Target, the probable bacterial chemoreceptor glutamine deamidase CheD: MILFGESIDAQKDMSNLKVVGIGGWAVSNNREDILRTYALGSCVALILHHPMSRTMGLVHIVLPDPLCHVGKKHGKGYYASSAVPMLQREVCAAAGLSSSDSSGIIAKLVGGAAVIKIKNPFHFGERILREILQTLHRLHIPVVKQDTGGSISRTVSLYIESGDVLVKSPGTQKRPL

Starting design, a 63-residue minibinder: MKDINVFARQKKRPDGRILHFDILSWRDENGDLKFFLLGDAYYVDDDDDAEPVDFEVTEDDVQ

Modelled complex:
Amino acid sequence: MILFGESIDAQKDMSNLKVVGIGGWAVSNNREDILRTYALGSCVALILHHPMSRTMGLVHIVLPDPLCHVGKKHGKGYYASSAVPMLQREVCAAAGLSSSDSSGIIAKLVGGAAVIKIKNPFHFGERILREILQTLHRLHIPVVKQDTGGSISRTVSLYIESGDVLVKSPGTQKRPL
Amino acid sequence: MKDINVFARQKKRPDGRILHFDILSWRDENGDLKFFLLGDAYYVDDDDDAEPVDFEVTEDDVQ
Repeated sequence: MILFGESIDAQKDMSNLKVVGIGGWAVSNNREDILRTYALGSCVALILHHPMSRTMGLVHIVLPDPLCHVGKKHGKGYYASSAVPMLQREVCAAAGLSSSDSSGIIAKLVGGAAVIKIKNPFHFGERILREILQTLHRLHIPVVKQDTGGSISRTVSLYIESGDVLVKSPGTQKRPL
Repeated sequence: MKDINVFARQKKRPDGRILHFDILSWRDENGDLKFFLLGDAYYVDDDDDAEPVDFEVTEDDVQ
């Protein structure tokens, strides 16, 4: 059960928060929606935005491709190689575009930090970012902003009404991407 | 390939709150289990401005 602290602020109570976990994704064009994913370390949040239809998509990508992984099968949102085309198709569907039409869609990226607590032999953050960028290039989707790399954790929130993307890191205030 | 796995976990803390954390694990060349948090742990009822929770993941959380 996920519980959120209730606020007396009536405007906040009208918000419909959708939290996206590892390998999860969400797409919305509902003005009331907020899409959020927490605590991006080496994982990367891909954001696709079609401003004309006020449609935004969010996916929390954890691995570069399925060949890095021999455990349980995971959904398309886990791997950069499958998550990017999947999210593009879902944003198109919600925006009323054909699945091959990336016109007017822009991308933003958040995350991909190096894990500094222990030696990490995999360098997934860099590999995830590389795979995302190559796939976005093939889809003709421009990356207009990114807040990636470094050694810090990030939480990202998408506000559907405004199209705003805000990033929060420990010890700092929320900031626009 | 090293048996890489990724887990989302939740753990109820003594105060009744639910802590969420994500783990990457693998086995090294000796077969020993290795793991770390993919990102900071957080309480599921917190807003986006809450500070990260200082949490040490253990082998029991992985297996």

The binder lays its strands and loops across a site made largely of target loops. These include Ile22, the stretch from Tyr38 to Cys43, and a mostly hydrophobic patch from Ile118 to Phe124, with the charged Arg36 on a strand. All structures and effects here are computer predictions, unconfirmed by experiment. Mutations always refer to the binder, and each design is compared with the best so far, called the working design.

Q: Asp22 rests against target Ile22. What does Asp22 to Asn do?

A: It is predicted to be harmless. The pose shifts, but Asn keeps the contact, suggesting the charge is dispensable. The starting design stays the working design.

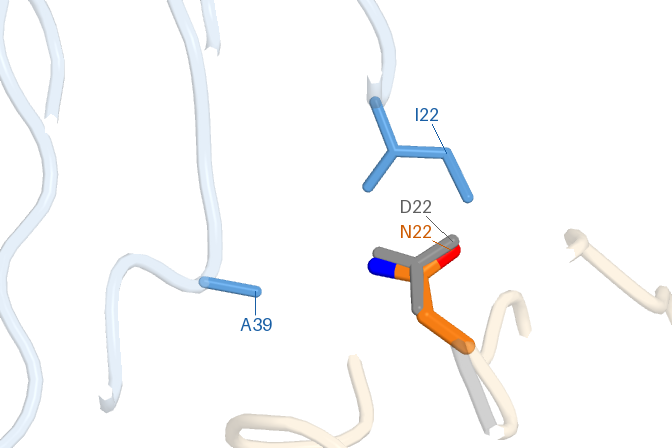
Asp22 to Asn near target Ile22 and Ala39, with the old side chain gray, the new orange and target residues blue. Here and below, any dashes link polar atoms that lie close in one sampled model; the text follows the consensus of the predictions, so the two can differ.

Q: Leu38 touches target Cys43, while Ile18 and Asp45 have no lasting contacts. What about Ile18 to Asn, Leu38 to Tyr and Asp45 to Glu?

A: The set is predicted to be harmful. Tyr38 adds target Ser42 and Phe124 and hydrogen-bonds to the target's Val62 backbone. Its bulk may cause the accompanying pose shift, though the added contacts do not explain the loss.

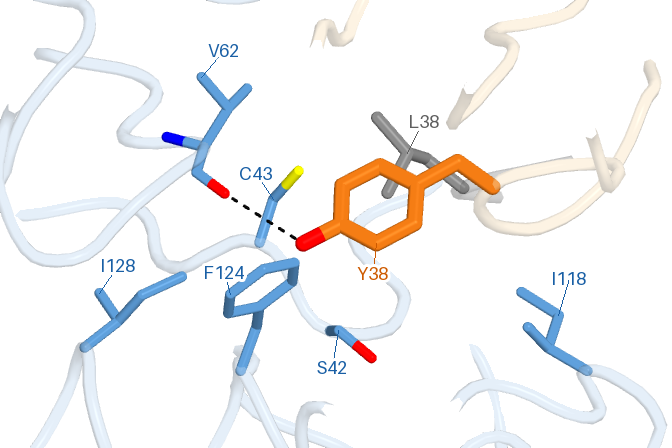
Leu38 to Tyr near target Ser42, Cys43, Val62 and Phe124.

Q: Asp22 meets target Ile22, Phe36 meets target Ile118 and Asn120, and Asp40 hydrogen-bonds to target Ser153. How do Asp22 to Ala, Phe36 to Leu and Asp40 to Phe fare?

A: They are predicted to be harmful. Ala22 keeps its contact, Leu36 retains only target Ile118, and Phe40 trades the hydrogen bond for broader packing. The pose moves and Leu38 leaves target Cys43, so these losses may outweigh the new packing.

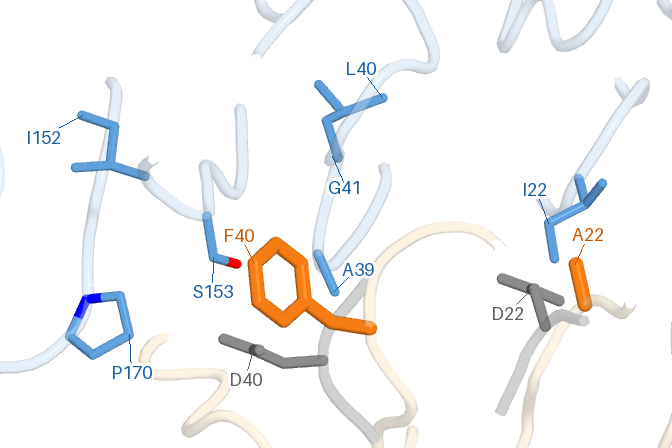
Asp40 to Phe and Asp22 to Ala near target Ile22, Ala39 and Ser153.

Q: Phe35 grazes target Ile118, Leu38 touches target Cys43, and Tyr42 lies on target Tyr38 and Ala39. What follows from Phe35 to Leu, Leu38 to Arg and Tyr42 to Ser?

A: The combination is predicted to be very harmful, leaving no reliable pose. Burying a charge at 38 or removing the ring at 42 could be responsible.

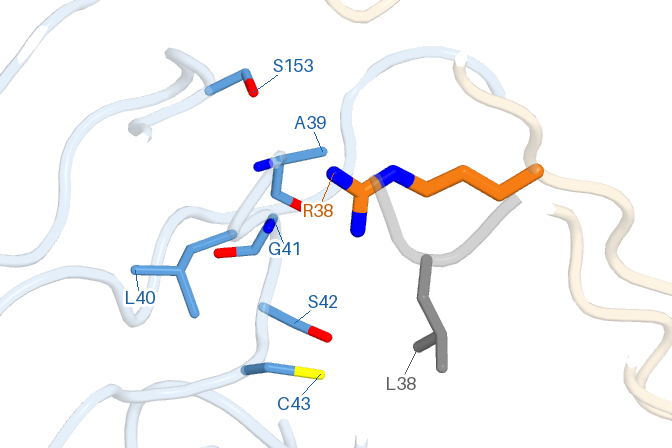
Leu38 to Arg, overlaid on the earlier pose, near target Gly41, Ser42 and Cys43.

Q: Asp40 bonds to target Ser153, and Asp46 brushes target Tyr38. What about Asp40 to Asn with Asp46 to Tyr?

A: The pair is predicted to be severely harmful, and the binder cannot be placed with confidence. Both mutations remove a negative charge, but the earlier contacts reveal no clear cause.

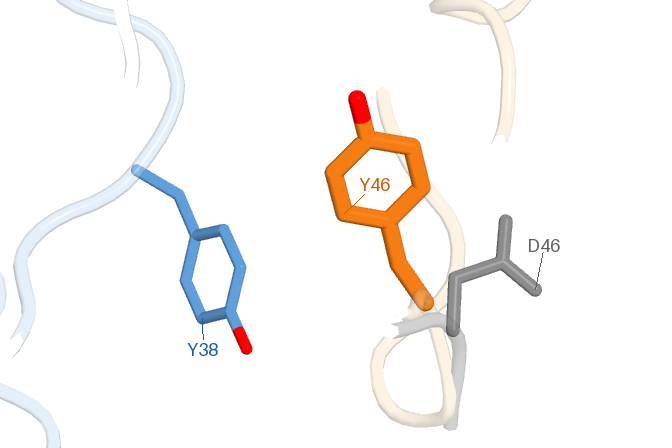
Asp46 to Tyr beside target Tyr38.

Q: Ile18 has no stable partner, Leu24 sits against target Phe122 and Phe124, and Leu38 against target Cys43. What do Ile18 to Phe, Leu24 to Ile and Leu38 to Lys do?

A: Together they are predicted to be very harmful, with no dependable pose. A positive charge at 38 is again a suspect, though the other mutations may contribute.

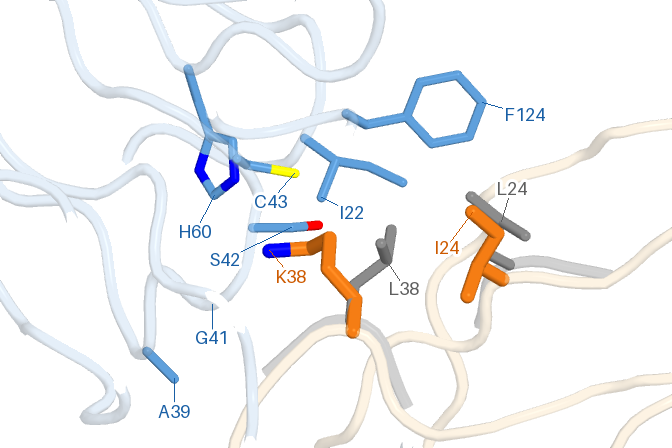
Leu38 to Lys and Leu24 to Ile near target Cys43 and Phe124.

Q: Phe36 contacts target Ile118 and Asn120. What happens with Phe36 to Tyr?

A: This is predicted to be harmless. Tyr touches target Ile116 and hydrogen-bonds to target Asn120, while Asp48 loses its salt bridge to target Arg36. Gain and loss may cancel, and the working design is unchanged.

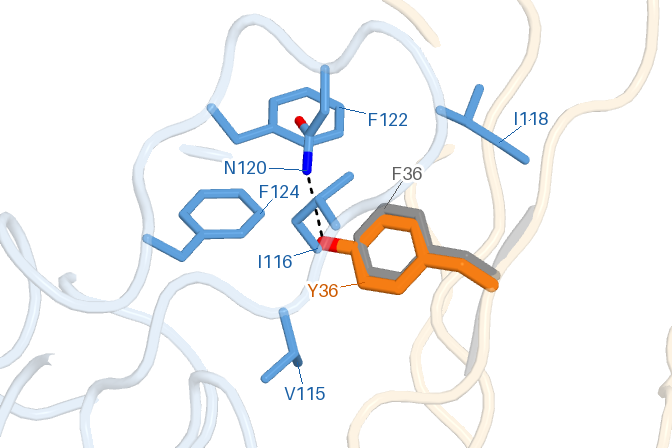
Phe36 to Tyr near target Ile116, Ile118 and Asn120.

Q: Gly39 only skims target Ala39 and Gly41. What does Gly39 to Ser do?

A: It is predicted to be helpful and enters the working design. Ser hydrogen-bonds to the backbone of both residues, the pose adjusts, and Asp40 gains a salt bridge to target Lys117. A small hydroxyl group probably suits this exposed target backbone, satisfying it without crowding.

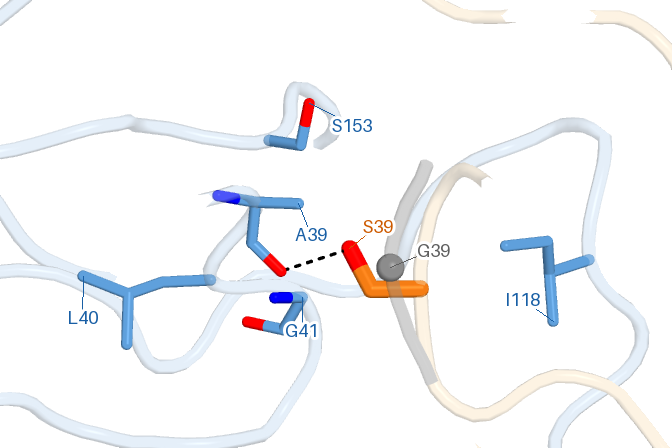
Gly39 to Ser near target Ala39, Leu40 and Gly41.

Q: Asp22 touches target Ile22, and Trp26 covers target Pro121 and Phe122. How about Asp22 to Asn with Trp26 to Tyr?

A: The pair is predicted to be harmless, and is not kept. Asn22 holds its contact, while Tyr26 retains only target Phe122. A smaller aromatic ring seems sufficient.

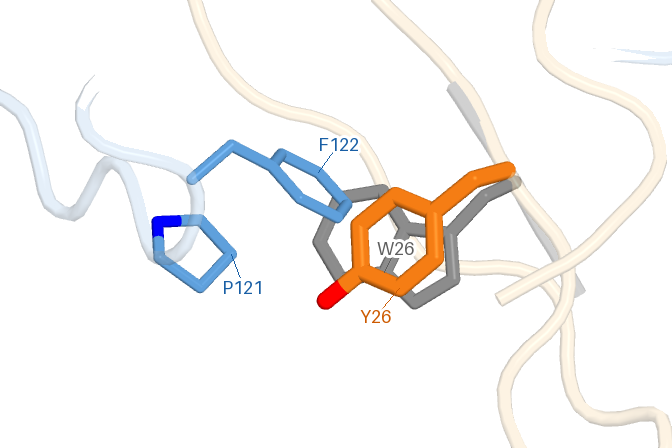
Trp26 to Tyr beside target Pro121 and Phe122.

Q: Asp40 pairs with target Lys117 and Ser153, Tyr42 lies on target Tyr38 and Ala39, and Asp54 has no regular partner. What comes of Asp40 to Tyr, Tyr42 to His and Asp54 to Gln?

A: These are predicted to be highly harmful, and no trustworthy pose emerges. Bulk at 40 or poorer packing at 42 might explain it.

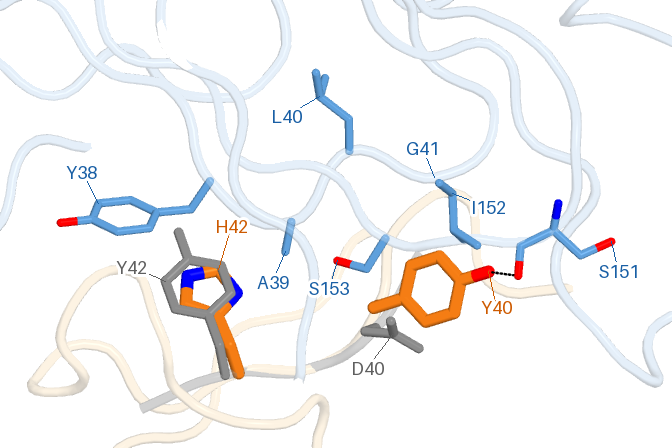
Asp40 to Tyr and Tyr42 to His near target Tyr38, Ala39 and Ser153.

Q: Phe7 grazes target Ile22, and Phe36 contacts target Ile118 and Asn120. What about Phe7 to His with Phe36 to Val?

A: Predicted to be helpful, both join the working design. His7 remains peripheral. Val36 keeps target Asn120, while Leu37 takes up target Ile118 and Val6 reaches target Ile22. The smaller residue may let its neighbours settle, but neither mutation is tested alone.

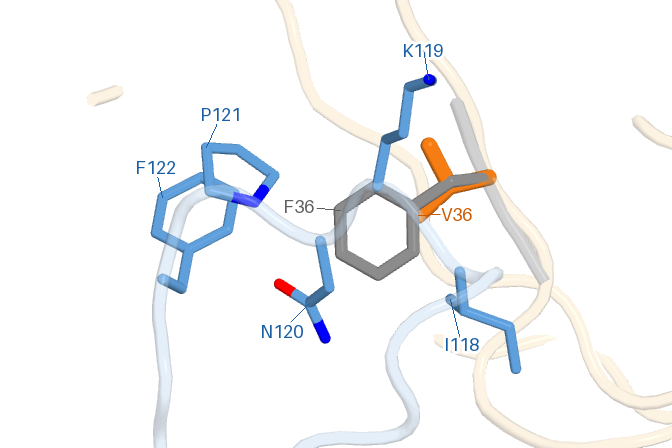
Phe36 to Val near target Ile118 and Asn120.

Q: Asp3 brushes target Val70, Asn5 brushes target Lys72 and His74, and Asp40 bonds to target Ser153. What do Asp3 to Leu, Asn5 to Gln and Asp40 to His do?

A: They are predicted to be harmless and are set aside. Leu3 stays marginal, Gln5 has no lasting contact, and His40 preserves the hydrogen bond, so 40 apparently need not be acidic. New contacts with target Tyr38 may offset lost salt bridges to target Arg36.

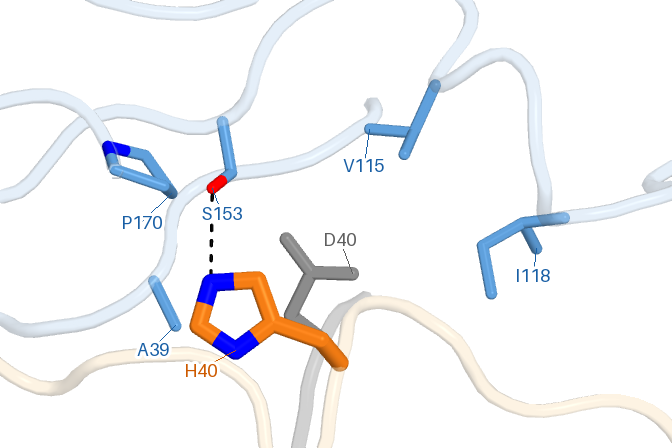
Asp40 to His near target Ala39 and Ser153.

Q: Asp3 makes only glancing contact with target Val70. What does Asp3 to Glu do?

A: It is predicted to be harmless and is not adopted. Glu merely grazes target His69 instead, probably too lightly to matter.

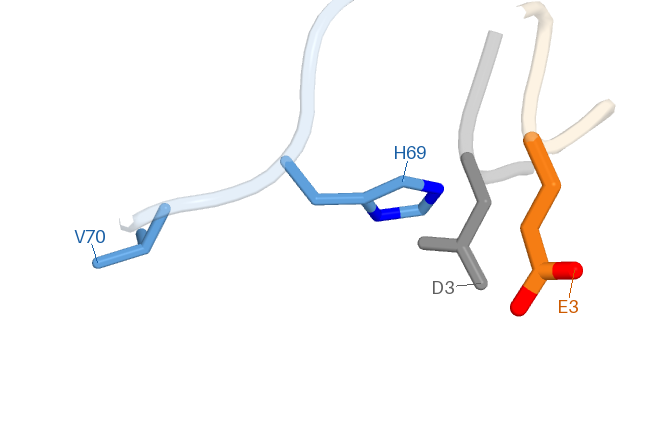
Asp3 to Glu beside target His69 and Val70.

Q: Asp22 touches target Ile22, and Ser39 bonds to the target backbone at Ala39 and Gly41. How do Asp22 to Asn and Ser39 to Leu fare?

A: The pair is predicted to be very harmful, with no credible pose. Since Asn22 is tolerated in earlier designs, Leu39 is the likelier cause: it is bulkier and its side chain cannot hydrogen-bond.

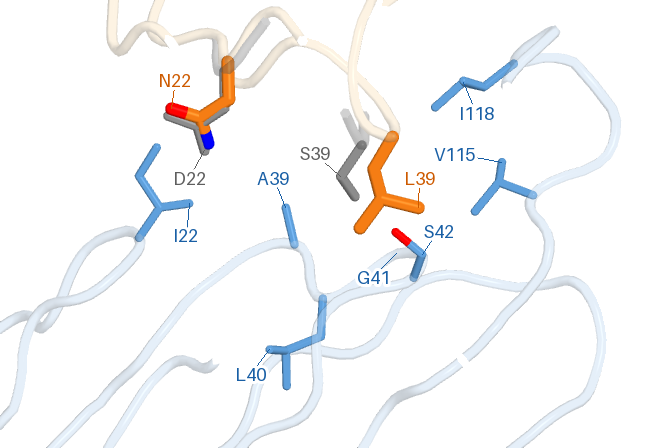
Ser39 to Leu and Asp22 to Asn, overlaid on the earlier pose, near target Ile22, Ala39 and Gly41.

Q: Asp3 brushes target Val70, Val6 contacts target Ile22, Val62 and Tyr78, and Ala50 has no stable partner. What about Asp3 to Glu, Val6 to Pro and Ala50 to Val?

A: The set is predicted to be helpful and is carried into the working design. Glu3 lies against target Val70 and Gly71, Pro6 against target His74 and Tyr78, and Val50 against target Tyr38. Met1 also settles onto the target's Cys68 to Val70. Glu3 alone makes no difference, so the gain probably involves proline's rigid ring, valine's added hydrophobic surface, or both.

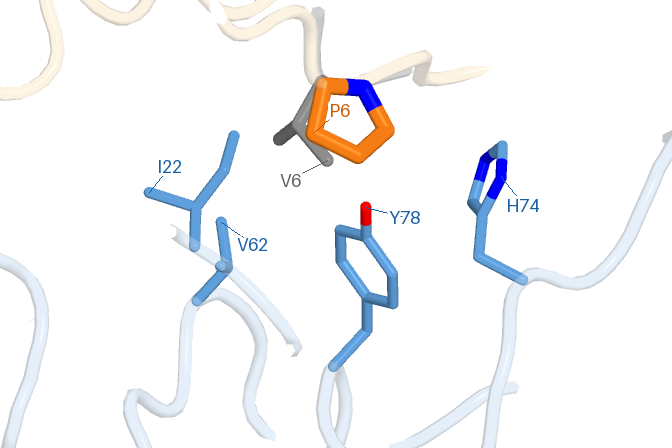
Val6 to Pro near target His74 and Tyr78.

Q: Trp26 covers target Pro121 and Phe122, and Val50 touches target Tyr38. What follows from Trp26 to Ser with Val50 to Leu?

A: This is predicted to be strongly harmful. Ser26 loses hold of the target, while Leu50 keeps target Tyr38 and adds target Ala39. Given that Tyr is tolerated at 26, losing the aromatic ring is the likelier problem, though Leu50 may contribute.

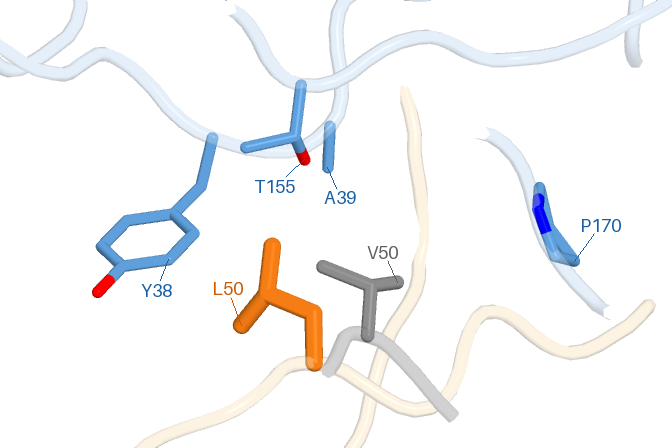
Val50 to Leu near target Tyr38 and Ala39.

Q: Pro6 nestles against target His74 and Tyr78. What does Pro6 to Gln do?

A: On its own it is predicted to be very harmful, leaving the binder's placement uncertain. Val and Pro both work here, suggesting that these target rings prefer a compact nonpolar partner to a long polar one.

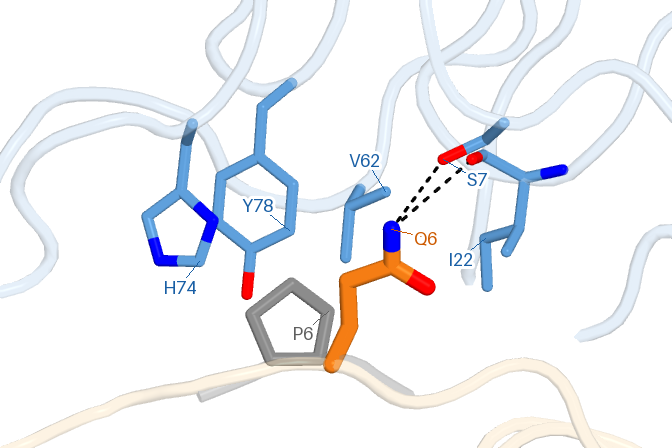
Pro6 to Gln near target His74 and Tyr78.

The best design overall carries Asp3 to Glu, Val6 to Pro, Phe7 to His, Phe36 to Val, Gly39 to Ser and Ala50 to Val. Its interface is confidently modelled, and it is predicted to be far better than the start.

Final design: MKEINPHARQKKRPDGRILHFDILSWRDENGDLKFVLLSDAYYVDDDDDVEPVDFEVTEDDVQ

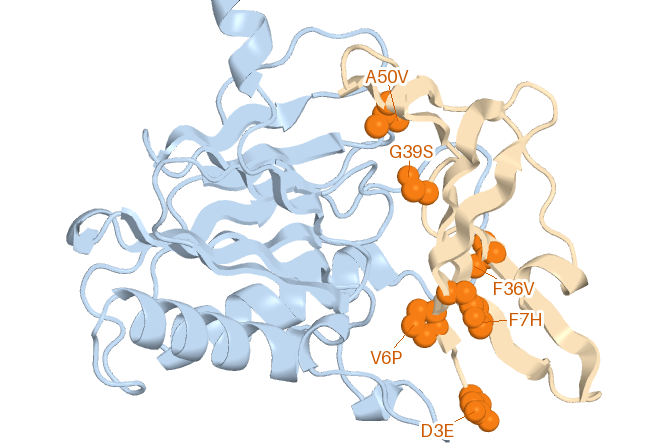
The whole final complex, with the target pale blue, the binder pale orange and side chains that differ from the start as orange spheres.

For this target, the predictions most clearly favor a small hydrogen-bonding residue at binder position 39, facing the target's Ala39 and Gly41 backbone, and a compact nonpolar one at 6, against target His74 and Tyr78. With less direct evidence, they favor an aromatic at 26 for target Phe122, Leu24 for target Phe124, Leu38 for target Cys43, and Tyr42 and Val50 for target Tyr38. The acidic Asp48 and Asp49 complement target Arg36 and Lys168. Positions 3, 22 and 36 allow some variety, and 40 accepts Asp or His.

The predictions disfavor Gln at 6 and, judging only from combined mutations, Leu at 39, Ser at 26, Arg, Lys or Tyr at 38, Phe, Tyr or Asn at 40, and Ser or His at 42.